The starting design is a 79-residue minibinder that sets two helices against its target, a transposase IS200-like domain-containing protein. Every structure and outcome here is computed, and none comes from measurement.

Target sequence: MARPPKIPNLLRPDQDTIYFLTICVQDRIPILNNQAVWNACLQTILEFDRWHVFAFILMPDHVHALVAPYDRDHSVSDFSRWFKVGVRKKVKADWRWQEGSFDRLLRHDESASEKWEYMRHNPVRAGLVQEASDWPYQIGLHQ

Starting design: SEEIKRARAILGSVMSMLEFNGKQLRDHGQSEKSIKKWARTHLKNSVKKYGLQLVVKNDKELDEHVDAIMYGVYFGPDQ

Predicted structure:
Amino acid sequence: MARPPKIPNLLRPDQDTIYFLTICVQDRIPILNNQAVWNACLQTILEFDRWHVFAFILMPDHVHALVAPYDRDHSVSDFSRWFKVGVRKKVKADWRWQEGSFDRLLRHDESASEKWEYMRHNPVRAGLVQEASDWPYQIGLHQ
Amino acid sequence: SEEIKRARAILGSVMSMLEFNGKQLRDHGQSEKSIKKWARTHLKNSVKKYGLQLVVKNDKELDEHVDAIMYGVYFGPDQ
């Protein structure tokens, strides 16, 4: 898969509201990296109408996402809760997500494109593939 | 006017982005129905966020642009 396209400056999201989000499986059991879970993640992401998901990657025991709200009325904790419920429902999961999630706001000196490139190499750093492009469970949805 | 030119440029950029993302979703096996609903939602949100009402005046125009996005997803270059 080619790198995400360049985004013109005038289409950048509100620079103080991009979150880097991590959601983990309970007990870090490595059960997520399969097509059924991937499809459920994408279907769940497509149902959000108040959040833009710029980047998403599924790892064996966690996911990472870059997300921004269209307005500031919704917390990233709400996004995480909706995501967790949506995925489990779609796969009829017999496993559970870890309570809570890890999030941080991207600093004004951080680029979303650079962060996505870092995220894309997570499977390489974990020794799962030799090149980032070989990992099937990743998507960049530029704005 | 300058305001309209700016709004058209932003709209064009948003539509190009949604077409690109739609192709990615298509390549990941998402249905045309799901991609269209997603594109409509995000275009509508972008009109509000960027103040594009001067160039997308109502739901009919919104849906025309969504149809153009979907045409690009399935019949545009790089198929």

The binder's first helix runs along the target's C-terminal loop, around Ile139 to His142. Binder residues Leu25, His28 and Gln30 meet a target helix bearing Trp38, Leu42 and Leu46. The binder's second helix reaches the target's Asp49, His52 and Tyr70. Substitutions are always in the binder, and each trial is built on and compared with the best design so far.

## Trial 1: H28T

Binder His28, in the first helix, hydrogen-bonds to target Trp38 and the Gln138 backbone, and rests against Trp38, Leu42 and Ile139. If H28T is made, does predicted binding suffer?

Result: Yes, predicted binding suffers, so His28 stays. Thr28 touches only target Leu42 and is probably too short to reach the hydrogen-bonding partners.

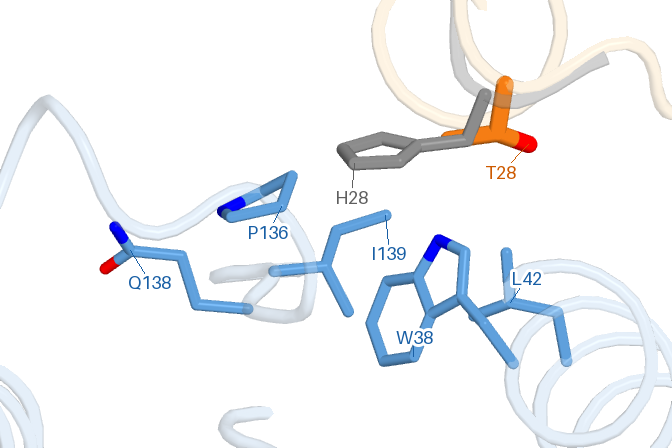
H28T, with the old side chain gray, the new one orange, and target Trp38, Leu42, Gln138 and Ile139 blue. Each close-up shows one of several predicted models, with close polar atoms joined by dashes; the discussion ignores those that don't recur across predictions.

## Trial 2: H28Q

H28Q replaces the same ring, beside target Trp38, with a flexible amide. Is this a predicted gain, loss or neutral change in binding?

Result: A large loss, and it is discarded. Gln28 still hydrogen-bonds to target Trp38 but loses Gln138 and Ile139, while binder Lys49 picks up target Tyr70. The Trp38 bond alone seems unable to replace the fit of histidine's ring.

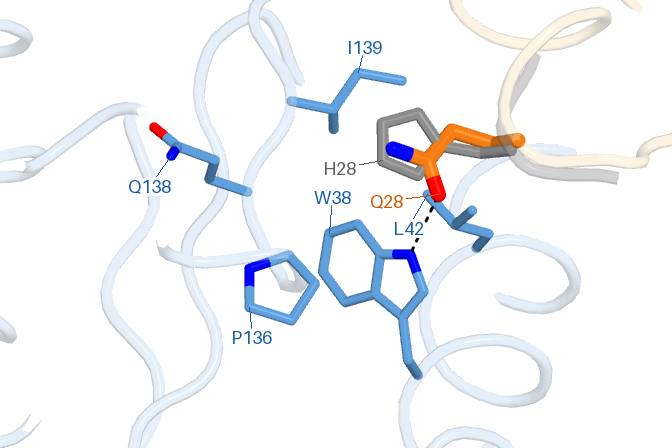
H28Q beside target Trp38, Leu42, Gln138 and Ile139.

## Trial 3: H42Q

Binder His42, in the second helix, lies against target His52 and Tyr70 and hydrogen-bonds to the latter. Does H42Q make the modelled binder stickier?

Result: No, it is predicted to be about equally sticky, and His42 stays. Gln42 keeps the bond and packing with target Tyr70, which may be what matters here. It loses target His52, and binder Ile10 leaves target Leu10.

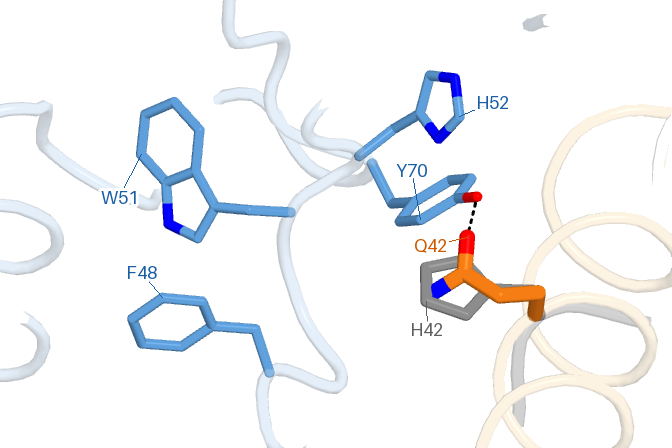
H42Q among target Phe48, Trp51, His52 and Tyr70.

## Trial 4: I10V and H28E

In the first helix, binder Ile10 touches target Leu10, while His28 bridges target Trp38 and Gln138. Would I10V with H28E hurt predicted binding?

Result: Yes, severely, and both are dropped. The variant has no reliable placement on the target. Earlier losses at position 28 cast suspicion on the glutamate, but the two effects cannot be separated.

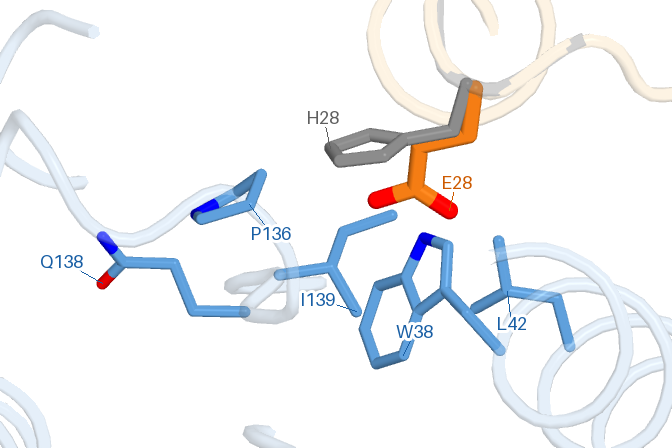
H28E, with the variant laid onto the earlier design's pose, near target Trp38, Leu42 and Ile139.

## Trial 5: Q30D and H42V

Gln30, in the binder's connecting loop, touches target Leu42 and Leu46, and binder His42 meets target His52 and Tyr70. Is Q30D with H42V a gain, a loss or neutral for predicted binding?

Result: Neutral, and neither is kept. The binder sits differently, with neither new residue in steady contact, so this says little about either position in the original arrangement.

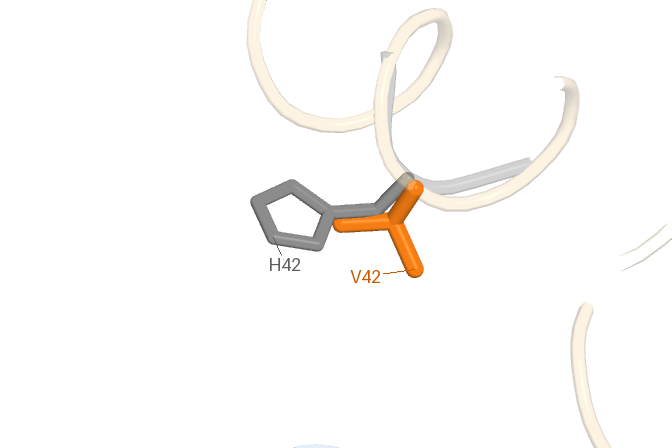
H42V, with the old binder laid onto the new pose and no target residue close enough to draw.

## Trial 6: H42K

H42K puts a long, positively charged side chain where histidine bonds to target Tyr70. Is the binder expected to become stickier?

Result: No, it is predicted to be less sticky, and His42 remains. Lys42 hydrogen-bonds to the target's Trp51 backbone but gives up His52 and Tyr70. Since glutamine keeps Tyr70 and is tolerated, losing that partner is the likelier cause.

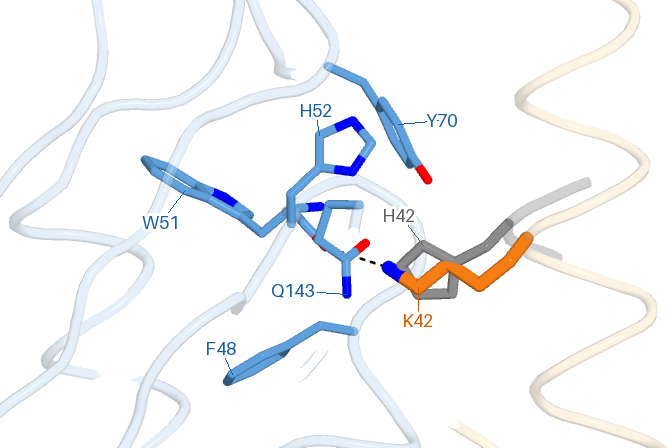
H42K near target Trp51, His52 and Tyr70.

## Trial 7: Q24R and Q30R

Binder Gln24, in the first helix, leans on target Ile139 and hydrogen-bonds to the Gly140 backbone. Binder Gln30 touches target Leu42 and Leu46. With Q24R and Q30R, does computed binding suffer?

Result: Yes, greatly, and the pair is rejected. No dependable bound arrangement emerges. Long, charged side chains may suit these largely nonpolar surfaces poorly, though either substitution could be responsible.

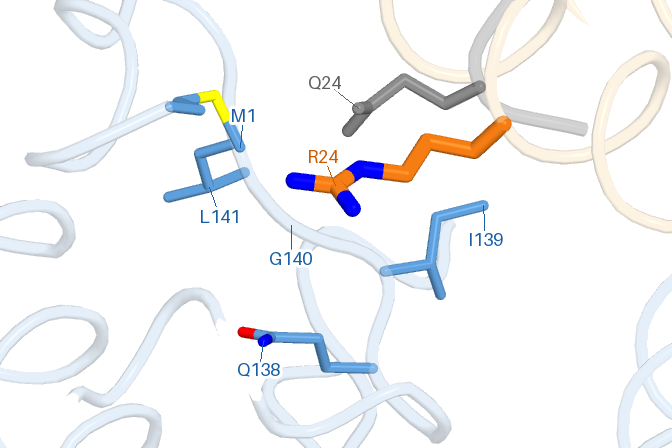
Q24R beside target Gln138, Ile139, Gly140 and Leu141.

## Trial 8: L25F

Binder Leu25, in the first helix, sits among target Leu46, Ile139 and Leu141. How should L25F be labelled for predicted binding: gain, loss or neutral?

Result: A large gain, and L25F is carried forward. Phe25 keeps those partners and adds target Ile45, suggesting that the ring fills a hydrophobic hollow more completely. Other contacts shift too: binder Met17 takes over target His52 from binder His42, which gains a hydrogen bond to the target's Phe48 backbone.

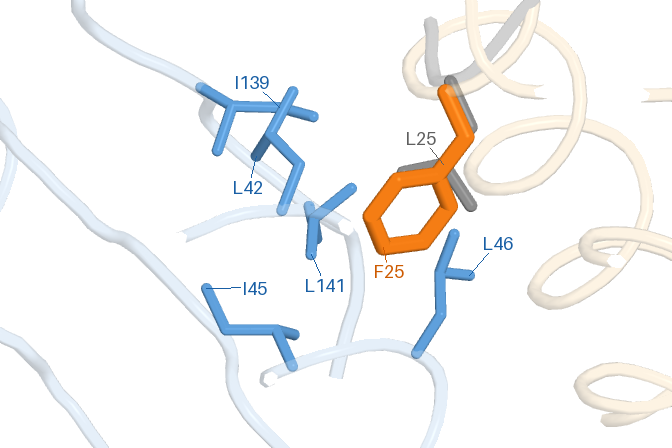
L25F among target Leu42, Ile45, Leu46, Ile139 and Leu141.

## Trial 9: F20Y

Binder Phe20, in the first helix, now rests on target His142. Does adding a hydroxyl through F20Y make the modelled binder stickier?

Result: No, predicted stickiness is about the same, and Phe20 stays. Tyr20 rests on the same histidine, and its hydroxyl apparently finds no useful partner.

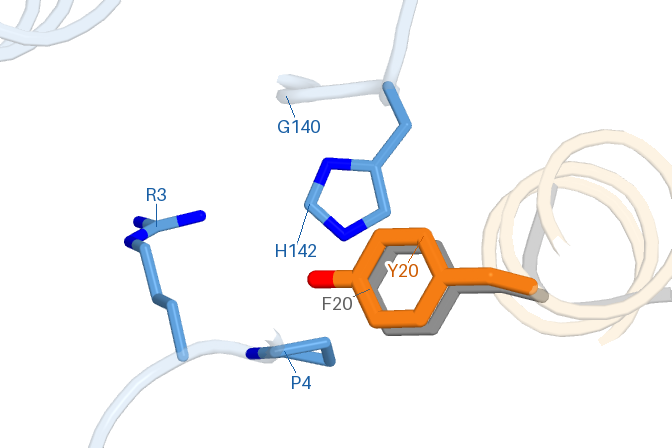
F20Y near target Arg3, Pro4, Gly140 and His142.

## Trial 10: F25A

Binder Phe25 contacts target Ile45, Leu46, Ile139 and Leu141. If F25A is made, does predicted binding suffer?

Result: Yes, heavily, so Phe25 is retained. Ala25 makes no lasting contact, and binder Asn21 loses target Leu141 and His142. New contacts elsewhere, including a hydrogen bond from binder Tyr50 to target Asp16, do not compensate. A methyl group probably leaves the hollow unfilled.

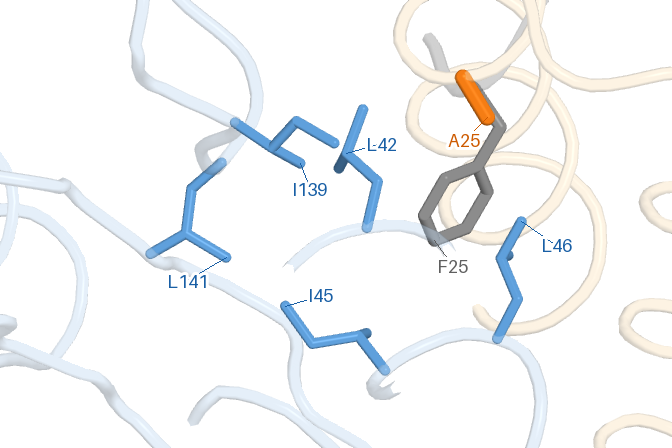
F25A among target Ile45, Leu46, Ile139 and Leu141.

## Trial 11: M17R

Binder Met17, in the first helix, touches target His52, His142 and Gln143. Is M17R a predicted gain, loss or neutral change in binding?

Result: A gain, and M17R joins L25F in the best design so far. Arg17 lies against target Leu10, His52 and Phe54 and hydrogen-bonds to His52. Arginine plausibly helps by combining a long stem for packing with a hydrogen-bond donor that methionine lacks.

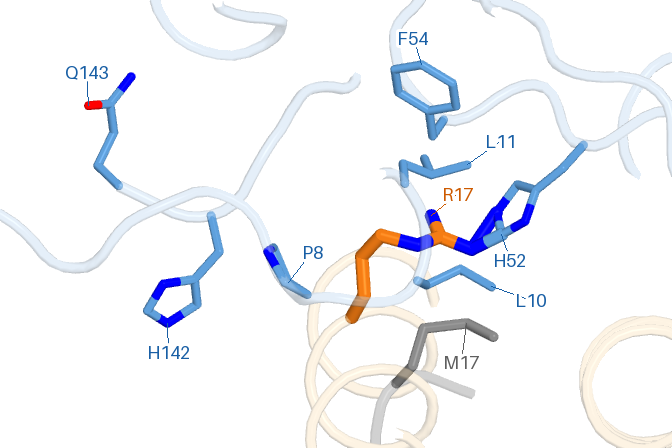
M17R with target Leu10, His52, Phe54, His142 and Gln143.

## Trial 12: H42Y

Binder His42 now hydrogen-bonds to the target's Phe48 backbone and to Tyr70, which it also lies against. Is H42Y predicted to make the binder stickier?

Result: No, it is modelled as far less sticky and is discarded. Tyr42 touches only target His52, with the hydrogen bonds gone. The larger ring probably cannot place its polar group where histidine's nitrogens sit.

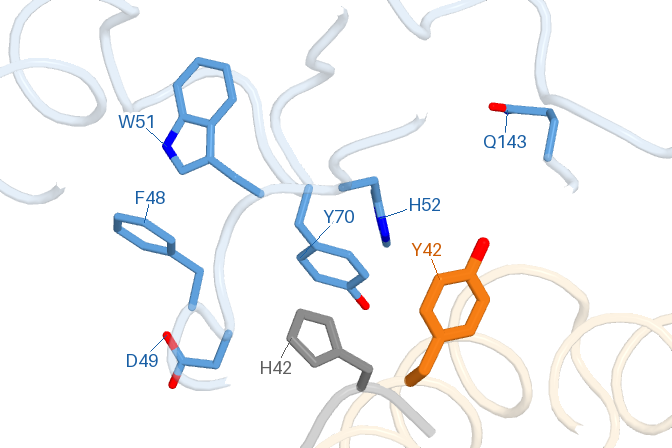
H42Y near target Phe48, His52 and Tyr70.

## Trial 13: F20Y and Q24N

Binder Phe20 covers target Leu141 and His142, while binder Gln24 meets Ile139 and bonds to the Gly140 backbone. Would F20Y with Q24N weaken predicted binding?

Result: Yes, and neither is kept. Tyr20 loses target Leu141, while Asn24 gains it and retains glutamine's contacts, so the contacts offer no clear explanation. F20Y alone is neutral in an earlier design, which points tentatively to the shorter amide or to the combination.

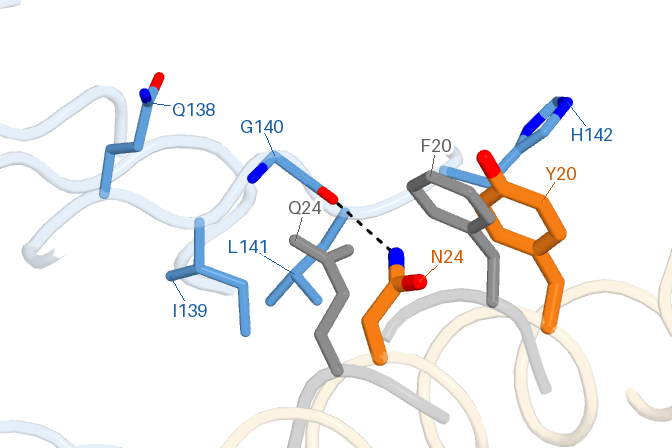
Q24N and F20Y along target Ile139, Gly140, Leu141 and His142.

## Trial 14: N21Q and Q30M

Binder Asn21, in the first helix, now only grazes target Phe54 and Gly140. Binder Gln30 still touches target Leu42 and Leu46. For computed binding, is N21Q with Q30M a gain, a loss or neutral?

Result: A gain, and both are carried forward. Gln21 rests on target His52 and hydrogen-bonds to it and to the Val53 and Phe54 backbone. Met30 keeps the leucines and adds target Gln43. Meanwhile binder His42 regains target His52, and binder Phe25 loses Ile139. Longer reach at 21 and a greasier side chain at 30 could each help, but neither is tested alone.

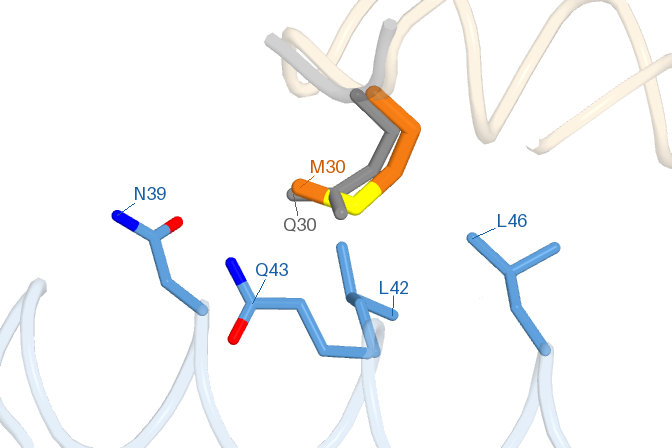
Q30M beside target Asn39, Leu42, Gln43 and Leu46.

## Trial 15: F25W

Binder Phe25 now nestles against target Leu42, Ile45 and Leu46. Does F25W make the modelled binder stickier?

Result: No, it is predicted to be less sticky, and Phe25 stays. Trp25 keeps those partners and adds target Ile139, but binder Gln21 and His42 stop packing against target His52. The bulkier ring may disturb the fit nearby.

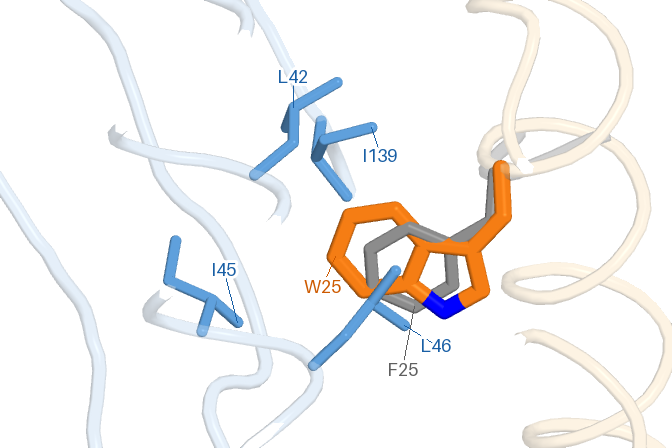
F25W among target Leu42, Ile45, Leu46 and Ile139.

## Trial 16: S16D and Y50L

Binder Ser16, in the first helix, has no consistent partner. Tyr50, in the second, contacts target Leu11, Arg12, Pro13 and Asp16, hydrogen-bonding to the last. If S16D and Y50L are made, does predicted binding suffer?

Result: No, it holds steady, and the pair is not adopted. Neither new residue steadily engages the target. Binder Gln21 loses its packing against target His52, and binder Lys49 its bond to the Pro69 backbone. Tyr50 may contribute less than its contacts suggest, unless Asp16 in the binder offsets its removal.

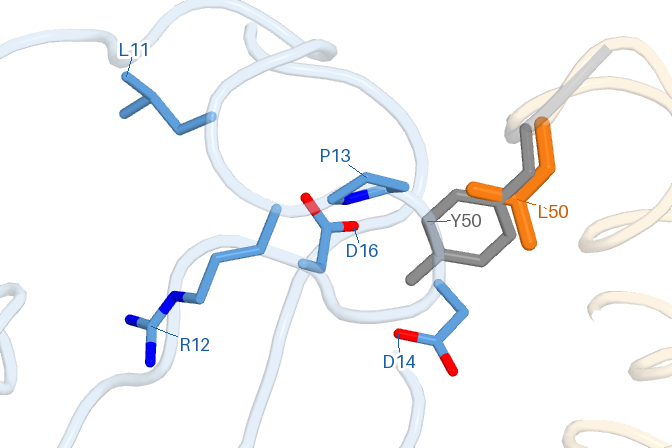
Y50L near target Leu11, Arg12, Pro13 and Asp16.

## Trial 17: S13E and N45K

Binder Ser13, in the first helix, now lacks a regular contact. Asn45, in the second, bonds to the target's Asp49 backbone and touches Tyr70. Is S13E with N45K a predicted gain, loss or neutral change?

Result: Neutral, and neither is kept. Glu13 reaches target Pro13 but lies near the like-charged Asp14. Lys45 lies against target Asp49 and Tyr70 without the backbone bond. Added packing and poorer polar interactions may cancel.

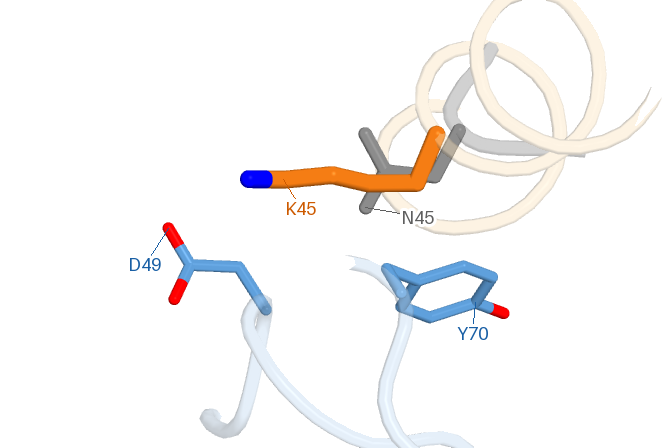
N45K beside target Asp49 and Tyr70.

## Trial 18: Q24F

Binder Gln24 still touches target Ile139 and bonds to the Gly140 backbone. Is Q24F expected to make the binder stickier?

Result: No, it is predicted to be far less sticky, and Gln24 stays. The variant cannot be placed with confidence, so its contacts are unknown. Phenylalanine's side chain cannot form that hydrogen bond and may crowd the target's loop.

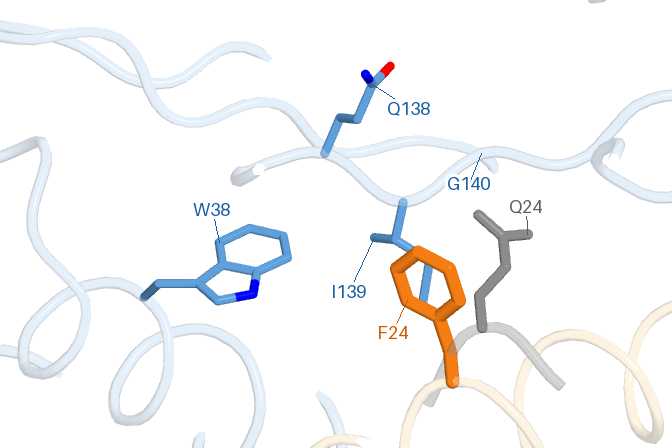
Q24F near target Trp38, Gln138, Ile139 and Gly140.

## What this target wants

The best design overall comes from trial 14 and carries M17R, N21Q, L25F and Q30M. It is predicted to bind far better than the start, with a confidently modelled interface.

Final design: SEEIKRARAILGSVMSRLEFQGKQFRDHGMSEKSIKKWARTHLKNSVKKYGLQLVVKNDKELDEHVDAIMYGVYFGPDQ

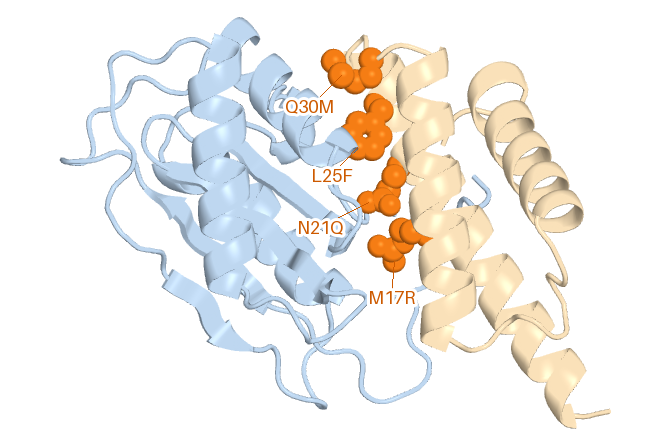
The final complex, with the target pale blue, the binder pale orange and side chains that differ from the start as orange spheres.

The predictions favor a well-fitted hydrophobic center against target Leu42, Ile45 and Leu46. At binder position 25, phenylalanine does best: alanine and leucine appear too small, and tryptophan too large.

Around that center, they favor polar side chains of particular reach and shape. Binder His28 bonds to target Trp38, Gln24 to the target's Gly140 backbone, and His42 to target Tyr70 and the Phe48 backbone, with glutamine tolerated at 42 in the starting design. Near target His52, arginine is preferred to methionine at binder position 17, although its hydrogen bond is absent from the final model. Binder Gln21, which bonds to the strand carrying His52, and Met30, which extends the hydrophobic contact, are favored as a pair.

The predictions argue against replacing binder His28 or Gln24, since every variant that does so fares worse, and against lysine or tyrosine at 42. The substitutions tried at 13, 16, 45 and 50, all in pairs, make little difference, as does F20Y alone. A well-sized ring at 25 that leaves the surrounding contacts intact is favored over extra bulk.